# Substitutions in a minibinder against a DUF218 domain-containing protein

The target was a DUF218 domain-containing protein.

Target sequence: MIVADGLTDDIHRSDVAVVLGSKVNPNGTPSPRLQARLGRALELYKNGWTPRILVSGGTGVEGVPEGTAMKRWLVSQGVPETAIIVDDQGVDTRATARNTAVLMRAHNLHSAIVVSQYFHISRTKLAFAQEGLTGVGSAHPDYFEARDLYSIAREVPGYVGYLAQR

Starting minibinder: QLRRIRSTLTTTLHRVYGIVMPVGREVTRRQRRRRGEDTDSDAIDFDNEDEDDEAFPEALELVLPVLAETRAALRAILA

Co-folded model of the target and the binder:
Amino acid sequence: MIVADGLTDDIHRSDVAVVLGSKVNPNGTPSPRLQARLGRALELYKNGWTPRILVSGGTGVEGVPEGTAMKRWLVSQGVPETAIIVDDQGVDTRATARNTAVLMRAHNLHSAIVVSQYFHISRTKLAFAQEGLTGVGSAHPDYFEARDLYSIAREVPGYVGYLAQR
Amino acid sequence: QLRRIRSTLTTTLHRVYGIVMPVGREVTRRQRRRRGEDTDSDAIDFDNEDEDDEAFPEALELVLPVLAETRAALRAILA
């Protein structure tokens, strides 16, 4: 089940934590949902689970590049710029998976932990597997909202749609 | 009894998705219009927090009566 999968973290030492983007406010700050994702990735980094963080996102309705905003936030929390890889072209989950596969090869990285909301983990892992990144770990922030109910409902047809591709 | 419960839940799921999907499509079109993008597509963007934030209250308002009817139907079955 999508919810149970996402709530069950699968953490092992990996080369990179991959943070999927979400909303960035007009002033360039991450939304509370995105901040929770970044905080979880920061925990993985600080606790020695991953030495690198890859931030992937597109540009939302406000026109602010998500990847750049995520990097800025992580630097403000003490992560060195050299530990952060930015993908500003991760416009959807499949694009993030493709770009991550390319960036991991370019940086000689072989293992990843994906970081996103619990309801999104299953489709993210599927997209990564479809791009040849099998066996990726996962982690979710302890961040829950009433609108998650809409997100869960939406993820079911989204997952089926991703299965139908390829 | 179990058959009636299953039928009730199946009907509710169908009705909920009949609300959620059109709301999601309309919200996606609105957001694309605000960005100056092509609005001829009715594809839902399944990876978009801005969609979730705008669509959830609209969908919830329409889904709540369906959930109330389902609760009443289940209470009648289990009585």

Every structure and outcome here was computed, and none was confirmed by experiment.

## The binder's two helices and connecting loop

The first candidate, D45N/E49I, was predicted to bind less tightly than the starting design, which remained the reference (the best design so far). The substitutions removed negative charges from the binder's loop and helix 2. Neither design had a reliable placement on the target, so contacts could not explain the loss.

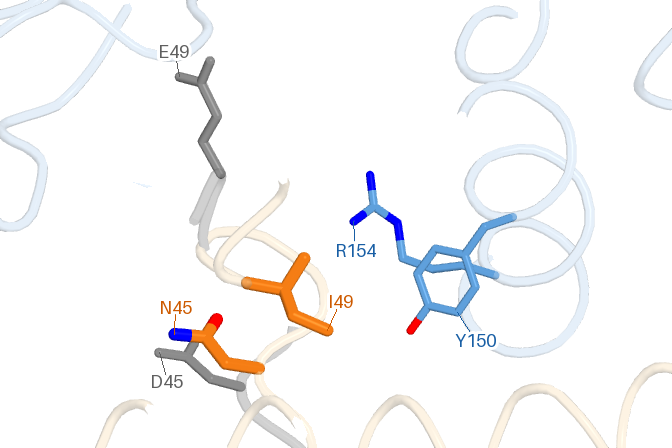
D45N/E49I near target Y150 and R154, with the old binder laid onto the new pose (old side chains gray, new ones orange, target residues blue). Throughout, dashed lines are the polar contacts of just the one model drawn; the text follows the consensus of the predictions, so the two can differ.

For Y17H, the predicted binding outlook was negative. A smaller, more polar ring replaced the tyrosine in helix 1, but the binder's position stayed too uncertain to say why that mattered.

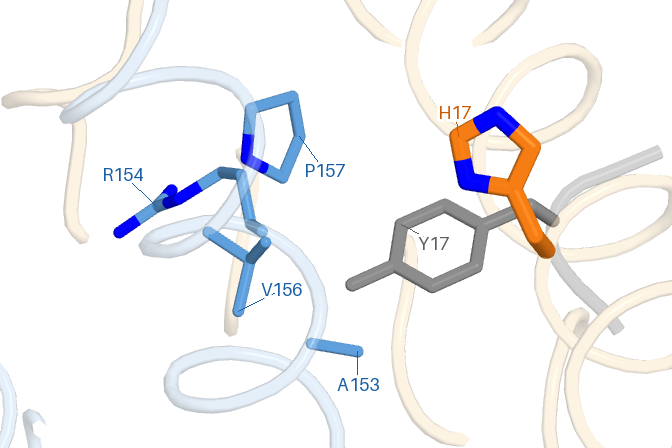
Y17H near target A153, R154, V156 and P157.

R35E/F56I looked like a step backward in the prediction. It reversed a charge in helix 1 and removed an aromatic ring from helix 2. No trustworthy pose emerged, and the two effects could not be separated.

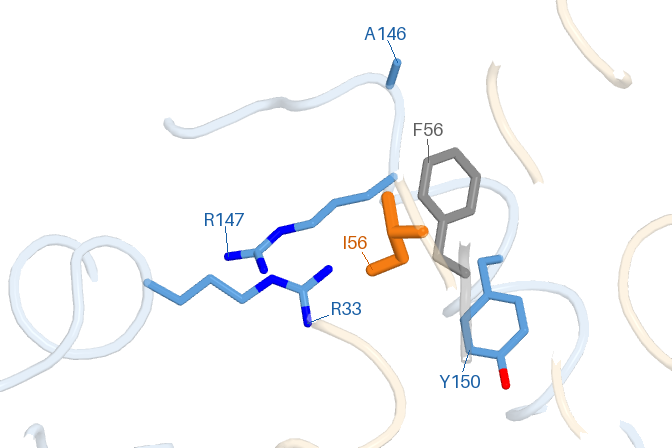
F56I near target R33, A146, R147 and Y150.

Taken alone, D47A was expected to weaken binding. Alanine stripped a carboxylate from the loop, and with it the capacity for salt bridges and side-chain hydrogen bonds, although the unsettled pose identified no lost partner.

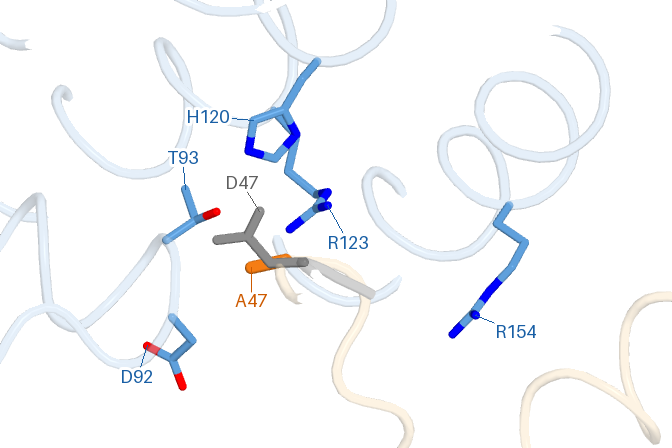
D47A near target D92, T93, H120, R123 and R154.

The computed outlook for V20I was neutral. The slightly larger side chain in helix 1 only grazed target Y150 and A153, so its extra carbon probably buried little surface. The starting design remained the reference.

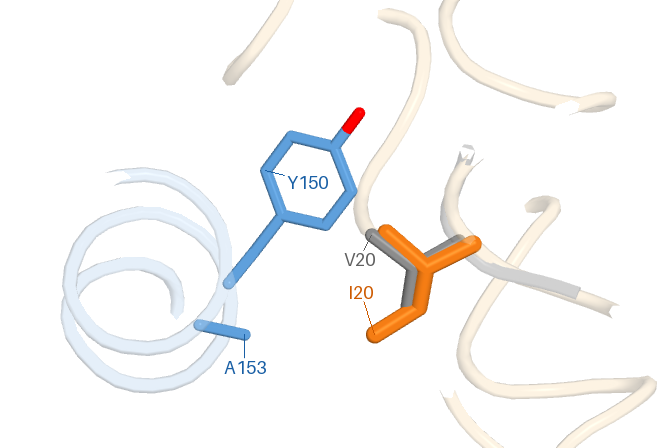
V20I near target Y150 and A153.

F46L looked like an improvement in predicted binding and became the reference. The previously unplaced binder now had a defined pose, with L46 in its loop resting against target R123, R154 and G158 and making a backbone hydrogen bond to R154. Arginine stems and the exposed backbone at a glycine can offer a surface for nonpolar packing, and leucine may have fitted it better than a rigid phenyl ring.

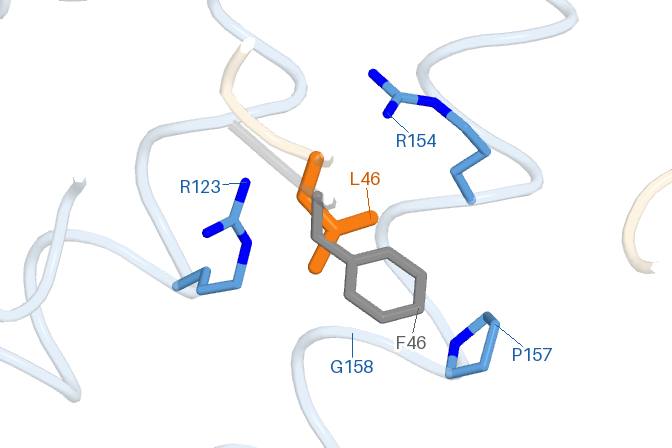
F46L near target R123, R154, P157 and G158.

## Helix 1 at position 22

On its own, P22I was predicted to bind far less tightly than the reference. Binder P22 had made no consistent contact with the target, yet with isoleucine the pose became unreliable. Proline often bends a helix, so it may have shaped helix 1 in a way that positioned its neighbours.

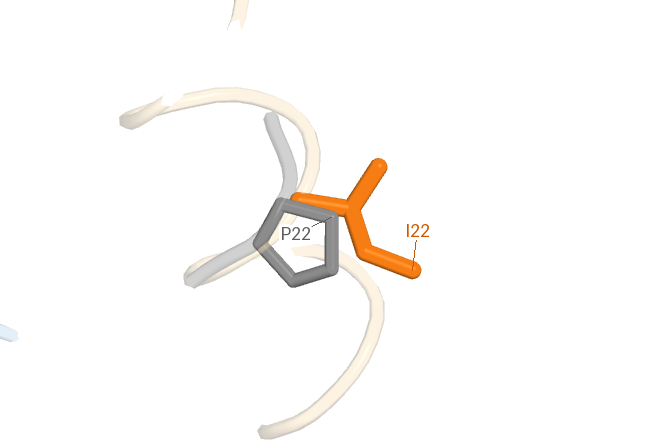
P22I, with no target residue close enough to be drawn.

## Helix 2 and the adjoining loop

For E51L, the modelled outlook was positive, and it joined F46L in the reference. In helix 2, E51 had packed against and hydrogen-bonded to target Y150 while forming a salt bridge with target R154. Leucine merely brushed both.

Elsewhere, binder V20 and G24 gained backbone hydrogen bonds to target Y150, and binder L46 gained one to target R123. Packing was lost between binder L46 and target R154, and between binder D52 and target Y150. One reading is that removing the glutamate freed the target's tyrosine to pair with helix 1. An attractive contact can stand in the way of a better arrangement.

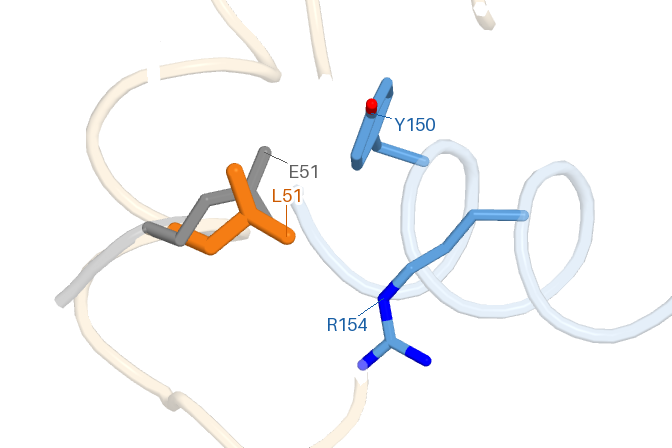
E51L near target Y150 and R154.

D52G/A55I looked like a large step backward in the prediction, and the binder lost its defined placement. In helix 2, D52 had formed salt bridges with target R33 and R154 and had packed against and hydrogen-bonded to target S151. Binder A55 had lain against target Y150. Glycine removed the charge and may have loosened the helix, while isoleucine may have crowded the tyrosine. Either could have caused the loss.

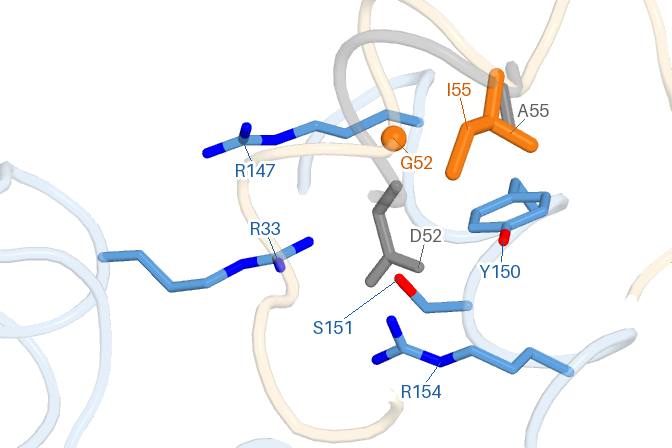
D52G/A55I near target R33, R147, Y150, S151 and R154.

Taken together, I44W/F56W was expected to weaken binding greatly. Binder I44, in the loop, had only skimmed target Y150, whereas binder F56 had nestled among target A146, R147, L149 and Y150. With two tryptophans, no dependable pose remained. The larger ring may have overfilled the site around position 56, although I44W could also have been responsible.

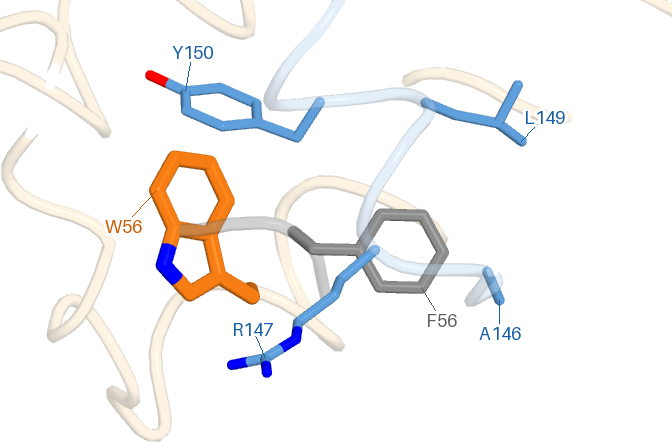
F56W near target A146, R147, L149 and Y150, with the candidate laid onto the earlier design's pose.

The predicted outlook for E58I/A73R was positive, and both substitutions were carried into the reference. Neither helix 2 position touched the target consistently before or after, and binder L46 lost its backbone hydrogen bond to target R123. The contacts therefore did not explain the gain. An effect on the binder's own fold or overall charge was possible, but neither substitution was tested alone.

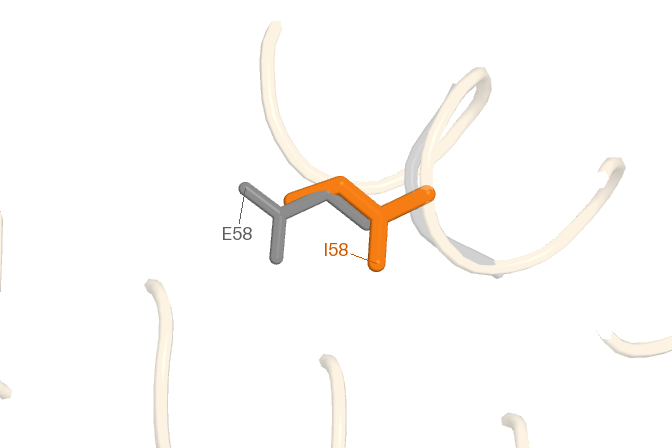
E58I, with no target residue close enough to be drawn.

## Loop positions 46 and 47 and the flanking helices

L46D/A55S looked like a major setback for predicted binding and left the pose unresolved. Binder L46 had packed against target R123 and G158, and binder A55 against target Y150. Both substitutions put polar groups where nonpolar ones had sat, which may have made those surfaces costlier to bury. Nearby target arginines were evidently no guarantee that a candidate with an added acid would benefit.

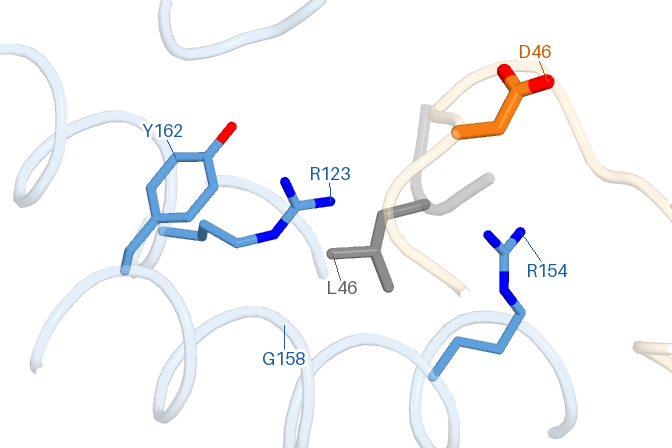
L46D near target R123, R154, G158 and Y162.

By itself, D47N was modelled as binding far less tightly than the reference. Binder D47 had packed against target D92 and T93, hydrogen-bonded to target H120 and to both the side chain and backbone of T93, and formed a salt bridge with target R123. Asparagine kept only the D92 packing and hydrogen bonding to the T93 side chain. Because the two residues are nearly the same size, the charged carboxylate was probably what held this network together, consistent with the earlier loss from D47A.

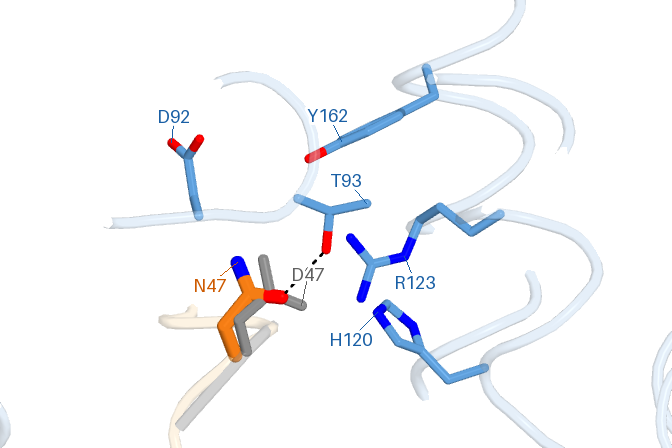
D47N near target D92, T93, H120, R123 and Y162.

For M21Q/D47H, the computed outlook was strongly negative, and the binder could no longer be placed with confidence. In helix 1, M21 had leaned on target P157, a nonpolar contact less suited to glutamine. Histidine took the negative charge from loop position 47 and added bulk. That fitted the other results there, although M21Q may have contributed.

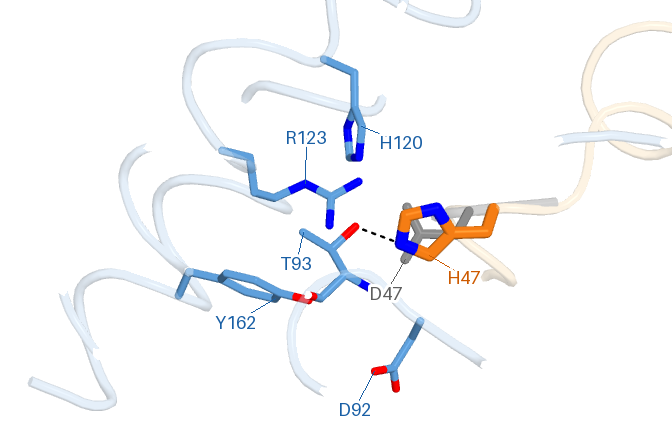
D47H near target D92, T93, H120, R123 and Y162.

M21Y/F56L looked like a long step backward in the prediction. Binder Y21 still met target P157, as methionine had, while binder L56 kept target A146, R147 and Y150 but no longer reached L149. New contacts did not compensate: binder Y17 packed against target V156, and target R147 gained a backbone hydrogen bond with binder E49 and packing with binder D52. Leucine may have underfilled the phenylalanine's site, or tyrosine may have fitted poorly at position 21.

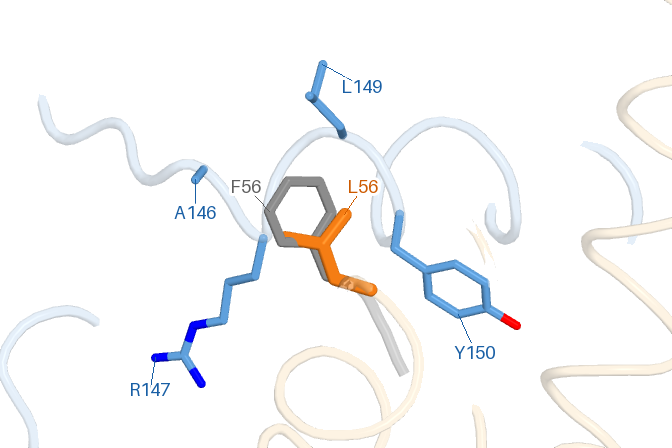
F56L near target A146, R147, L149 and Y150.

As a pair, L46Q/F56Y was predicted to weaken binding sharply. In the loop, Q46 kept the backbone hydrogen bond to target R154 and added a side-chain one, but gave up leucine's packing against target R123 and G158. Binder Y56 lost target L149 while retaining phenylalanine's other partners. Added polarity may have been unwelcome at either position, and the reference stayed unchanged.

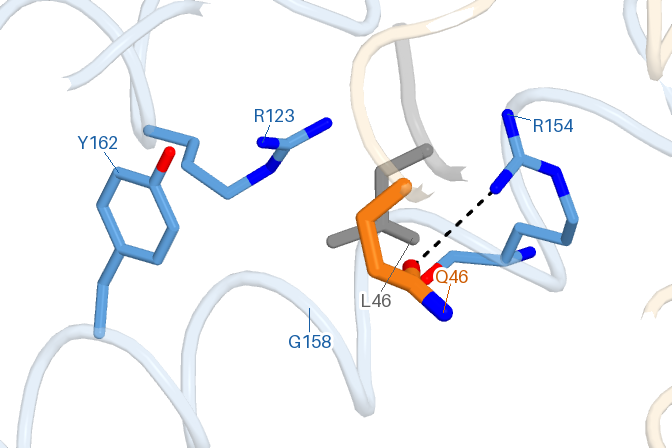
L46Q near target R123, R154, G158 and Y162.

## The whole interface

The best design overall carried F46L/E51L/E58I/A73R. It had a confidently modelled interface and was predicted to bind far better than the starting design.

Final sequence: QLRRIRSTLTTTLHRVYGIVMPVGREVTRRQRRRRGEDTDSDAIDLDNEDLDDEAFPIALELVLPVLAETRARLRAILA

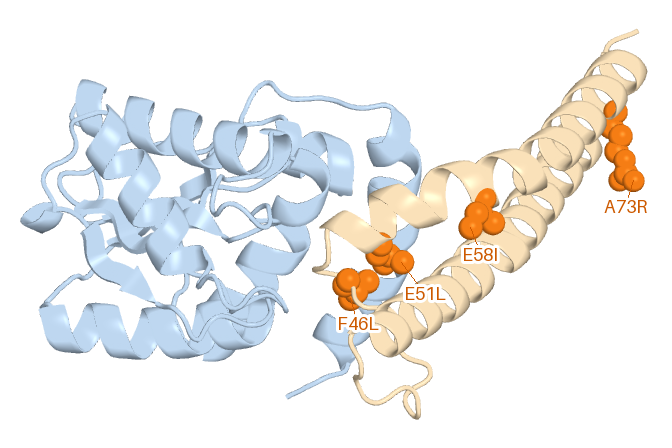
The whole final complex, with the target in pale blue, the binder in pale orange and the side chains that differ from the start as orange spheres.

The predictions favored a binder that placed acids precisely against this target's basic residues. The clearest case was binder D47, reaching target T93, H120 and R123. In helix 2, D52 paired with target R33 and R154, E49 and D53 with target R147, and D50 with target K23, although none of these helix acids was tested alone.

They also favored nonpolar side chains of suitable size: leucine at binder position 46 and, on the weaker evidence of paired substitutions, phenylalanine at 56, alanine at 55 and methionine at 21. Target Y150 was a hub, surrounded by binder V20, A55, F56 and A59 and hydrogen-bonded to the backbone of helix 1. Binder Y17 extended that helix's contact to target A153 and P157. Among positions with little or no contact, proline at 22, leucine at 51 and the I58/R73 pair were preferred.

The changes to avoid in the binder, according to the predictions, were removing the charge at 47, replacing P22, trading Y17 for histidine and, less certainly, losing D52, making 46 polar or altering the size of 55 and 56.